# Fitting a nanobody to an HTH HARE-type domain

The starting design is a 125-residue nanobody that cannot be placed reliably on its target, an HTH HARE-type domain-containing protein from Bacillota. All structures and binding effects here are computed predictions, not measurements.

Target sequence: MPGKQNNYTLHEAMKIVLSEAENKTMHASELADEIYRRRLYLKKDGSKAQYTQIRARCGHYSELFEALPGNYIKLKEGVE

Starting nanobody: EVQLVESGGGLVQPGGSLRLSCAASGFTFSHYSMAWFRQAPGKEREGVSGILLIFGDTYYADSVKGRFTISSDNAKNTVYLQMNSLRPEDTAVYYCARMLFTLANPFRVDDKTYWGKGTLVTVSS

Predicted structure:
Amino acid sequence: MPGKQNNYTLHEAMKIVLSEAENKTMHASELADEIYRRRLYLKKDGSKAQYTQIRARCGHYSELFEALPGNYIKLKEGVE
Amino acid sequence: EVQLVESGGGLVQPGGSLRLSCAASGFTFSHYSMAWFRQAPGKEREGVSGILLIFGDTYYADSVKGRFTISSDNAKNTVYLQMNSLRPEDTAVYYCARMLFTLANPFRVDDKTYWGKGTLVTVSS
């Protein structure tokens, strides 16, 4: 499909970065920074996703993500 | 241990075709970006094609678009590079790599990049 490559939703960007991470786990602020550095998701104004948006996706996509103590986020096993 | 083993290189005439294979082991295959790089004599190693396995998205250097096709067989932990319409300038050692995915520069190499040993492709009349 033409024109669809390189555009990910925030939760898709989270999946990419977390799937590559040690123990599929990363601090939410670090996750936001990595998503931005890799240009996987940008807000409409071109800035990085806010930490609060990252955390909200854990609640909305609880089948994919687990919020851990210390503001760590883990990609759940079995969701490939 | 991460292992990447390339095969399928050889001598081919201009206009010919080759299919490279990269057998991967030692990691969860579908979680990474896999890519092909090549290095011609006297030149820097350059990105050729890649695939983001978690979503199946593919990407190509401009010089190979329309001629090369990357694919995978996830059941076999294998990535392929189908190379058609080969030209003398495609002569190089081709390397398989496991990479972190970066959208703006999907061929960005870092210390988390793992490399195979390479397979030689020679395109000559």

Numbering is sequential along each chain and follows no antibody scheme. Each candidate makes replacements in the parent, the best binder so far, and is judged against it.

## The binder's three loops

The first candidate changes H to N at position 31 in CDR1, L to V at position 52 in CDR2, and F to R at position 101 in CDR3. None of the old residues has dependable contacts. True or false: these replacements are predicted to favor binding.

False; they are predicted to disfavor it. The binder's placement remains uncertain, so contacts cannot explain the loss.

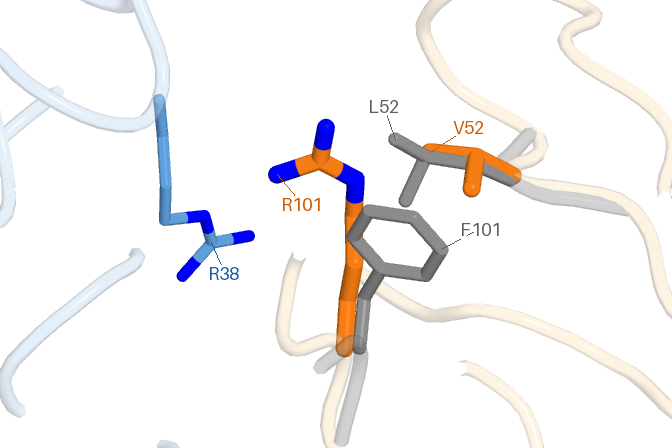
F to R at 101 and L to V at 52, with the old binder overlaid on the new pose, old side chains gray, new ones orange and target R38 blue. Only one of the repeated predictions is pictured each time, with dashes for its possible hydrogen bonds; the text goes by what most predictions agree on, which may be fewer bonds.

After L to M at position 52 and F to A at position 55, both in CDR2, is the binder expected to bind more or less avidly?

Less avidly, the prediction suggests, and still without a settled pose. Losing the ring removes hydrophobic surface, but whether that is the cause is unclear.

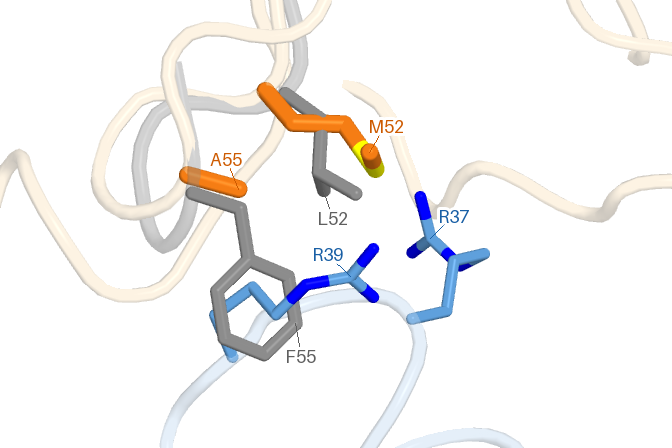
L to M at 52 and F to A at 55 with target R37 and R39, the old binder overlaid on the new pose.

If we change H to Y at position 31 and F to L at position 55, do we lose predicted affinity?

Yes, it falls. A larger ring in CDR1 and an aliphatic side chain in CDR2 yield no trustworthy interface to interpret.

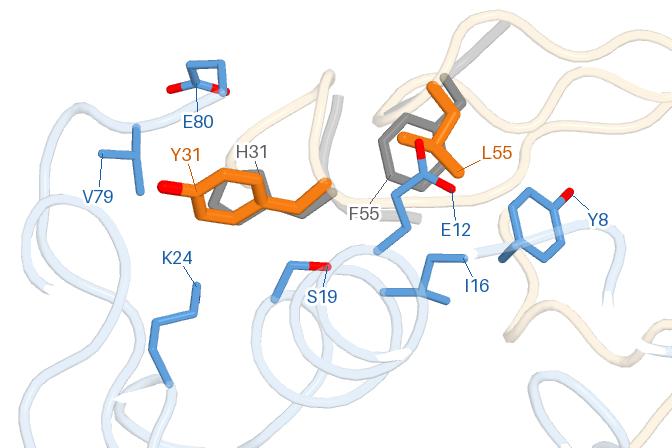
H to Y at 31 and F to L at 55, with target Y8, E12, I16, S19 and K24.

True or false: F to Q at position 101 with T to L at position 102, which shifts hydrophobic character one step along CDR3, would favor modelled binding.

False; modelled binding weakens. With the pose again unresolved, no structural reason emerges, and the starting design remains the parent.

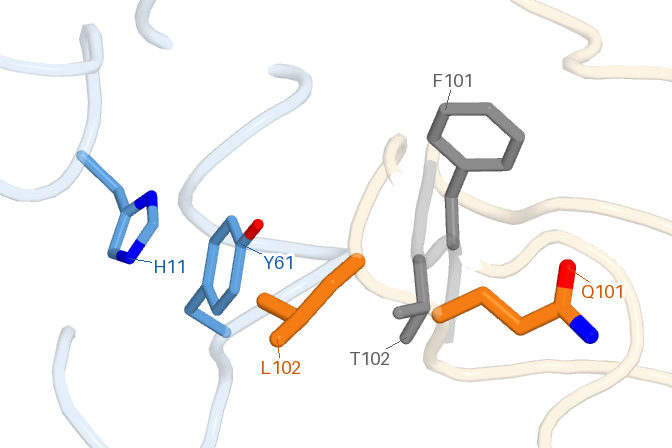
F to Q at 101 and T to L at 102 with target H11 and Y61, the old binder overlaid on the new pose.

After T to Q at position 102 and L to G at position 103, both in CDR3, does the modelled binder bind more or less avidly?

More avidly, by prediction, and this candidate becomes the parent. A credible pose appears: binder Q102 rests against target R38, and G103 forms a backbone-to-backbone hydrogen bond with that arginine. Glycine may let the main chain approach closely, though neither replacement is tested alone.

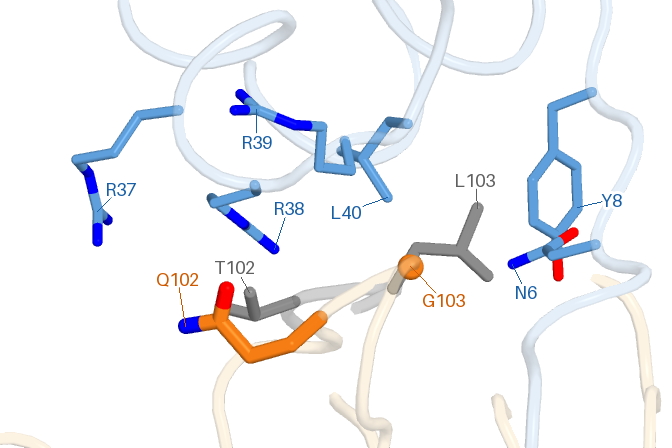
T to Q at 102 and L to G at 103, with target R37, R38, R39 and L40.

## Around the target's Y8, I16 and E20

In the parent, L52 lies against target Y8 and I16, and I54 against target K15. Binder F101 meets target Y8 and L40 and has a backbone hydrogen bond to R38. If we change L to Q at position 52, I to N at position 54 and F to W at position 101, do we lose predicted affinity?

Yes, it drops, and the pose becomes doubtful. Polar amides probably suit this largely nonpolar surface poorly, and tryptophan may be too bulky, but their effects cannot be separated.

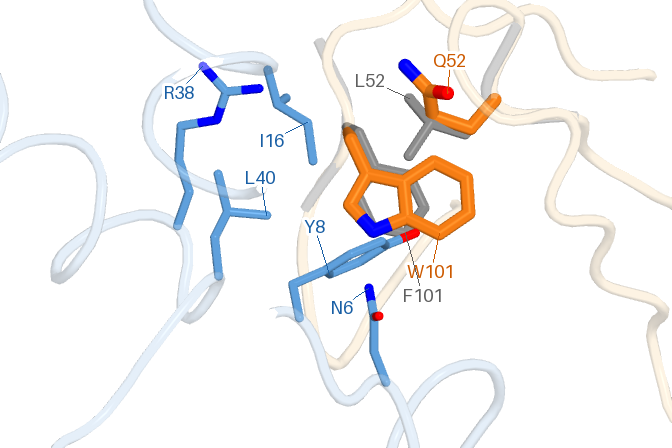
L to Q at 52 and F to W at 101, overlaid on the parent's pose, with target Y8, I16, R38 and L40.

Binder L100, in CDR3, rests on target E20. True or false: L to E at position 100 is expected to favor binding.

False; it is expected to disfavor binding strongly, and no reliable pose survives. Repulsion from target E20 is plausible in this parent, although the cost of a charge depends on where the surrounding loop points it.

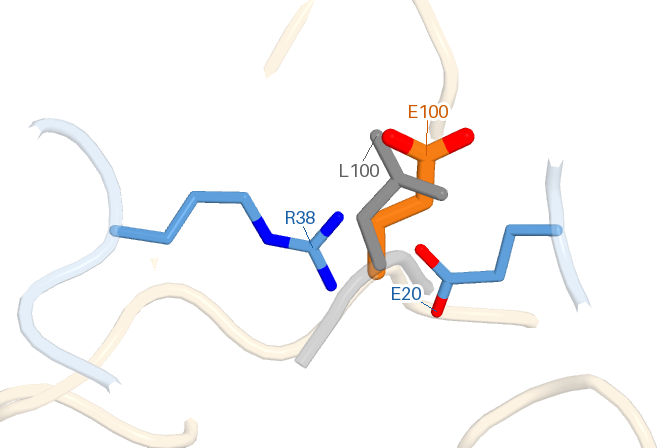
L to E at 100, overlaid on the parent's pose, with target E20 and R38.

In CDR1, H31 touches target S19 and K24 and hydrogen-bonds to the S19 backbone, while binder S33 has no lasting contact. After H to R at position 31 and S to M at position 33, is predicted binding more or less avid?

More avid, the calculation suggests, and both replacements are kept. Binder R31 still touches S19 and K24, despite sharing the lysine's positive charge, and M33 finds no regular partner. These contacts do not explain the gain; methionine might support the loops internally.

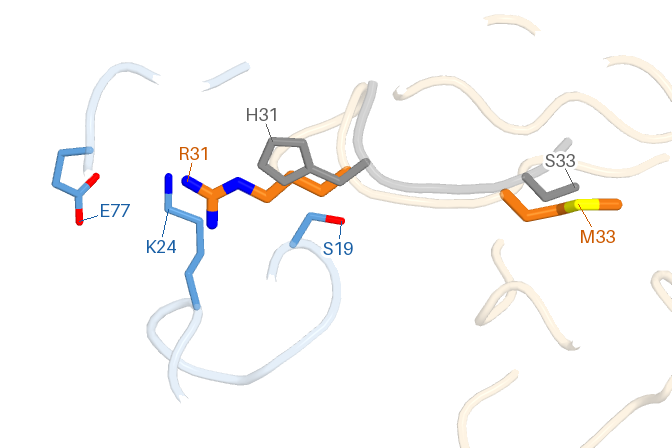
H to R at 31 and S to M at 33, with target S19, K24 and E77.

Binder L52 now only grazes target Y8 and I16, Y59 in CDR2 hydrogen-bonds to Y8, and F101 retains its contacts with target Y8, L40 and R38. If we change L to F at position 52, Y to I at position 59 and F to L at position 101, do we lose computed affinity?

Yes, it falls steeply, and the binder can no longer be placed with confidence. All three old residues meet target Y8, so removing a hydroxyl while reshaping the nearby packing probably spoils the fit around that ring.

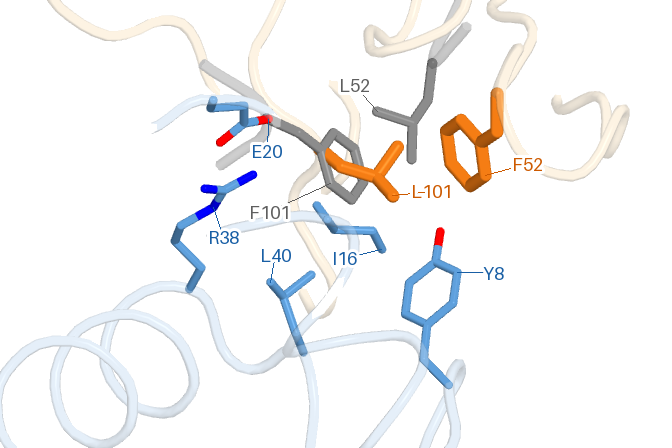
L to F at 52 and F to L at 101, with target Y8, I16 and L40.

## CDR3 and the target's arginines

Binder R108 sits near target R37, positive beside positive. True or false: R to Y at position 108 would favor predicted binding.

False; predicted binding is much weaker. Y108 makes no persistent contact with the target. Relieving repulsion might have been expected to help, so the contacts leave this unexplained. Perhaps R108 helps hold CDR3 in shape.

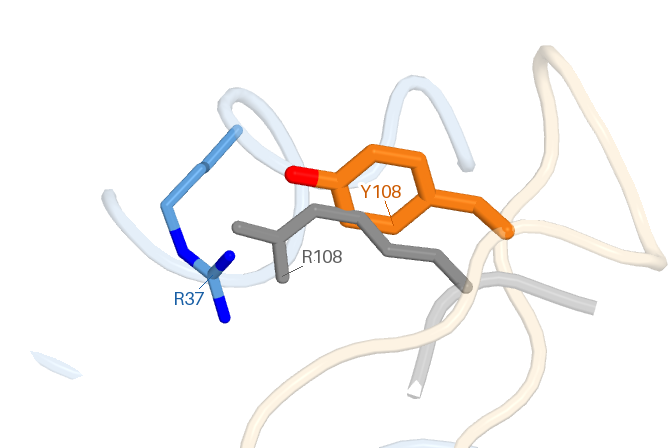
R to Y at 108, with target R37.

Binder A104 leans on target R39. After A to G at position 104, should we expect more or less avid binding?

Less avid, according to the model. G104 merely brushes target N6 and R39. In this parent, losing the methyl group probably costs some packing and loosens the loop.

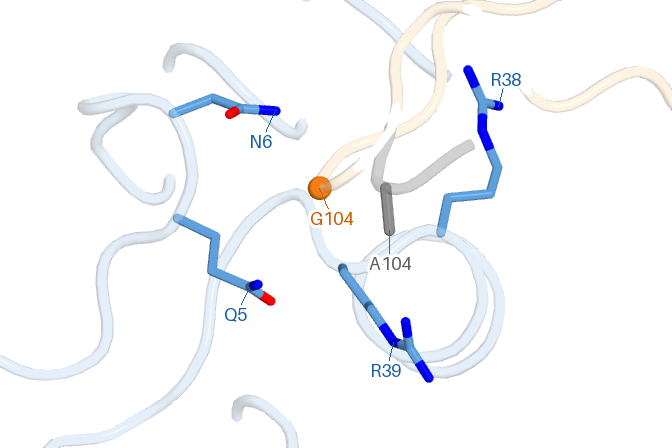
A to G at 104, with target Q5, N6, R38 and R39.

Binder S30, in CDR1, has no consistent target contact, while L100 lies against target E20. If we change S to N at position 30 and L to Q at position 100, do we lose predicted affinity?

Yes, a great deal. N30 remains unengaged, and Q100 touches target E20 and R38. Glutamine may surrender leucine's hydrophobic contribution without offering a charge to pair with arginine, though position 30 could share the blame.

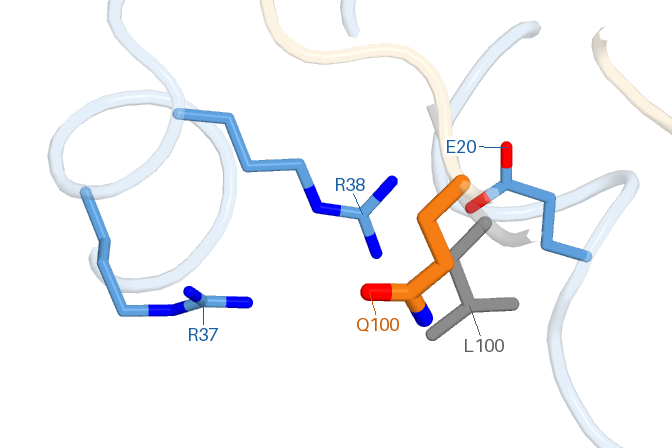
L to Q at 100, with target E20, R37 and R38.

Binder F55 covers target Y8, E12 and I16, while L100 meets target E20 and A104 meets target R39. True or false: F to I at position 55, L to E at position 100 and A to G at position 104 would together favor computed binding.

True; computed binding improves, and all three pass into the parent. I55 keeps the ring's partners, and G104 has no stable contact. E100 forms salt bridges with target R37 and R38 and packs against R38, despite nearby target E20 and E34. Elsewhere, binder I54 gains target S19, and binder K112 approaches the like-charged R37.

The salt bridges plausibly outweigh the repulsion here. Yet the replacements at 100 and 104 each lose alone, so the combination matters: a smaller residue at 55 or a more flexible CDR3 may let glutamate reach the arginines.

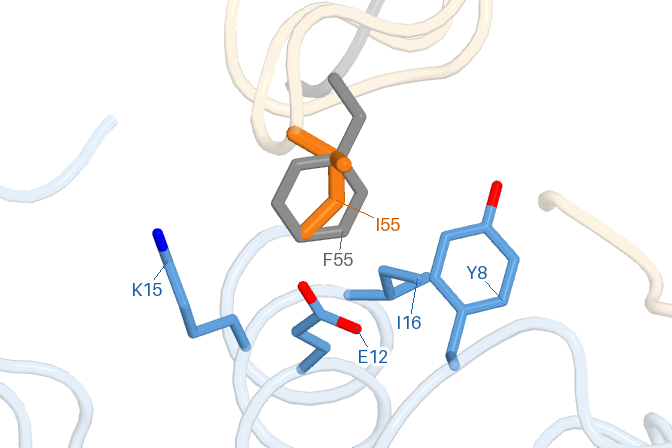
F to I at 55, with target Y8, E12, K15 and I16.

## CDR2 along the target's helix

Binder I55 sits against target Y8, E12 and I16, and D57 hydrogen-bonds to Y8. After I to L at position 55 and D to T at position 57, is modelled binding more or less avid?

Less avid, it seems from the prediction. L55 keeps those neighbors and adds target K15, but T57 has no lasting contact, and binder L52 slips off Y8. The missing hydrogen bond is a likely cause, though leucine's part is not isolated.

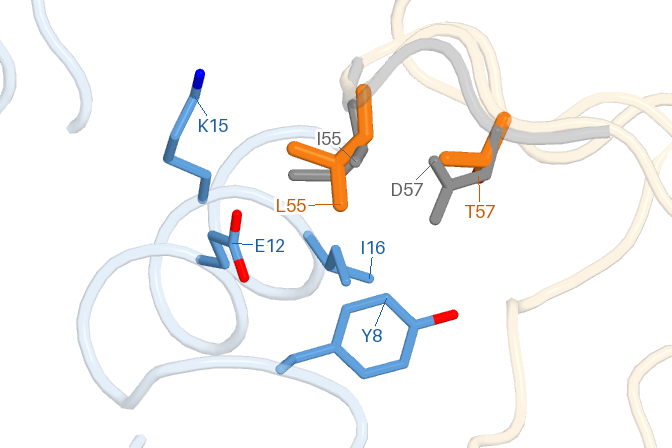
I to L at 55 and D to T at 57, with target Y8, E12, K15 and I16.

The parent's L52 nestles against target Y8 and I16. If we change L to I at position 52, do we lose predicted affinity?

Yes, it declines. I52 only skims those residues, and binder F101 loses a backbone hydrogen bond to target E20, although D57 gains packing with Y8. Isoleucine branches closer to the backbone and probably fills this space less well.

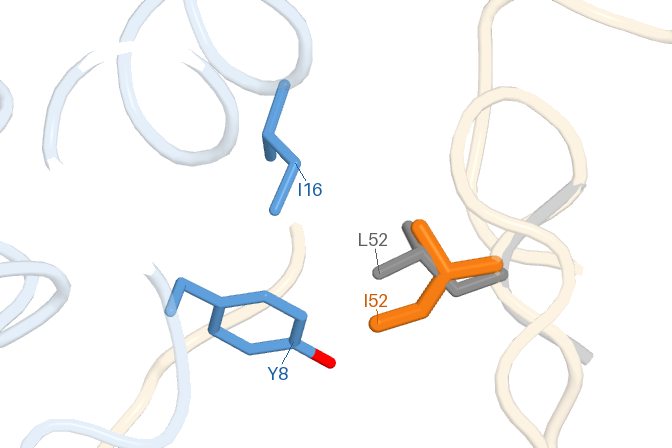
L to I at 52, with target Y8 and I16.

True or false: I to M at position 55, where the binder meets target Y8, E12 and I16, is predicted to favor binding.

False; predicted binding is about unchanged, and the parent keeps isoleucine. M55 touches the same residues, while binder L52 loses its packing with Y8. Flexible methionine seems able to supply comparable nonpolar surface.

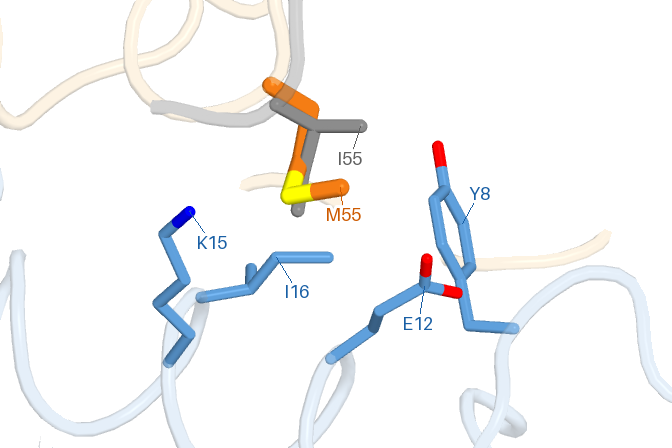
I to M at 55, with target Y8, E12, K15 and I16.

Binder I54 contacts target K15, I16, S19 and E80, and Y59 hydrogen-bonds to target Y8. After I to V at position 54 and Y to I at position 59, is the binder expected to bind more or less avidly?

Far less avidly, by prediction. V54 retains only I16 and S19, and I59 disengages. Binder L52 also loses target Y8 and I55 loses target E12, though Q102 regains target R38. Shorter reach and a missing hydroxyl probably loosen CDR2 as a whole.

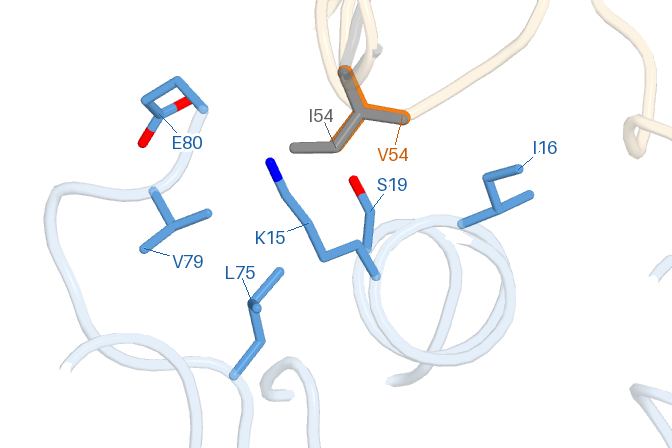
I to V at 54, with target K15, I16, S19 and E80.

## CDR1 and CDR3 beside the contact surface

Binder F29, in CDR1, makes no sustained contact with the target. If we change F to V at position 29, do we lose computed affinity?

No, we are predicted to gain it, and V29 is carried forward. It has no steady contact either, but binder Q102 settles against target R38 while L52 leaves target Y8. The benefit is presumably indirect, perhaps through altered packing beneath the loops.

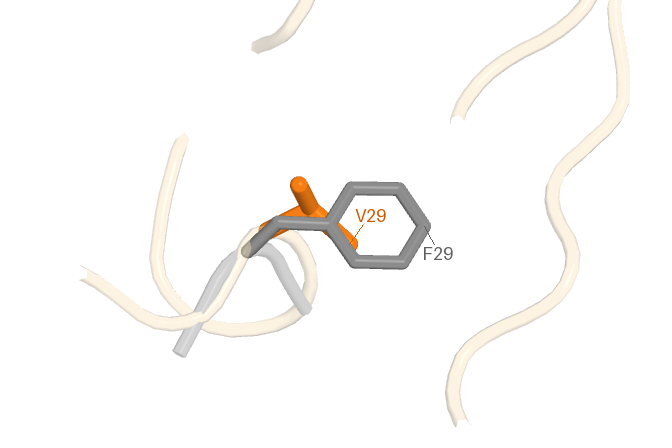
F to V at 29, with no target residue close enough to draw.

Binder E100 forms salt bridges with target R37 and R38, and Q102 rests on R38. Binder F101 meets target Y8, I16 and L40, with a backbone hydrogen bond to E20. True or false: E to R at position 100, F to Y at position 101 and Q to N at position 102 would favor modelled binding.

False; modelled binding weakens. R100 pairs with target E34 but lies against positive R38. Y101 keeps the old contacts and adds a hydrogen bond to Y8 and a backbone one to R38, while the shorter N102 scarcely reaches R38. Losing the salt bridges to the arginines may outweigh these additions.

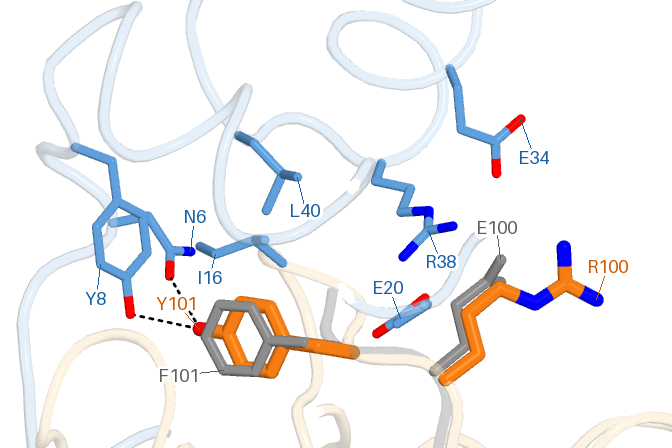
E to R at 100 and F to Y at 101, with target Y8, E20, E34 and R38.

## The whole interface

The best design is the candidate that introduces V29, which also carries R31, M33, I55, E100, Q102, G103 and G104. It has a confidently modelled interface and is predicted to bind far better than the start.

Its sequence: EVQLVESGGGLVQPGGSLRLSCAASGFTVSRYMMAWFRQAPGKEREGVSGILLIIGDTYYADSVKGRFTISSDNAKNTVYLQMNSLRPEDTAVYYCARMEFQGGNPFRVDDKTYWGKGTLVTVSS

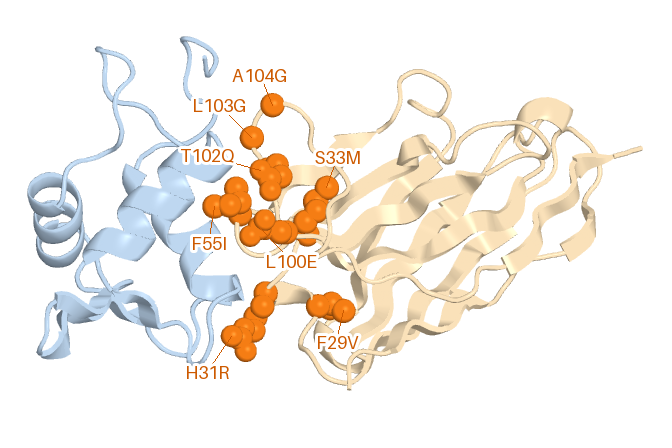
The final complex, with the target pale blue, the binder pale orange and side chains that differ from the start as orange spheres.

The predictions favor hydrophobic side chains over the target's Y8, I16 and L40 patch and the adjoining helix: leucine at binder position 52, isoleucine at 54, isoleucine or methionine at 55, and phenylalanine at 101. Binder D57 and Y59 supply hydrogen bonds to target Y8. In CDR1, R31 hydrogen-bonds to the backbone of target S19 and A21, and Y32 rests on target E20.

At the target's R37 and R38, they favor glutamate at 100 for salt bridges, glutamine at 102 for reach, and glycine at 103 for backbone pairing. The glutamate succeeds only in the company of binder I55 and G104, so these are best kept together.

They discourage isoleucine at 52 and tyrosine at 108, as well as combinations that make 52 and 54 polar, remove the hydrogen bonds to target Y8, or put glutamine or arginine at 100. They also favor valine at 29 and arginine at 108, even though neither makes an attractive contact with the target.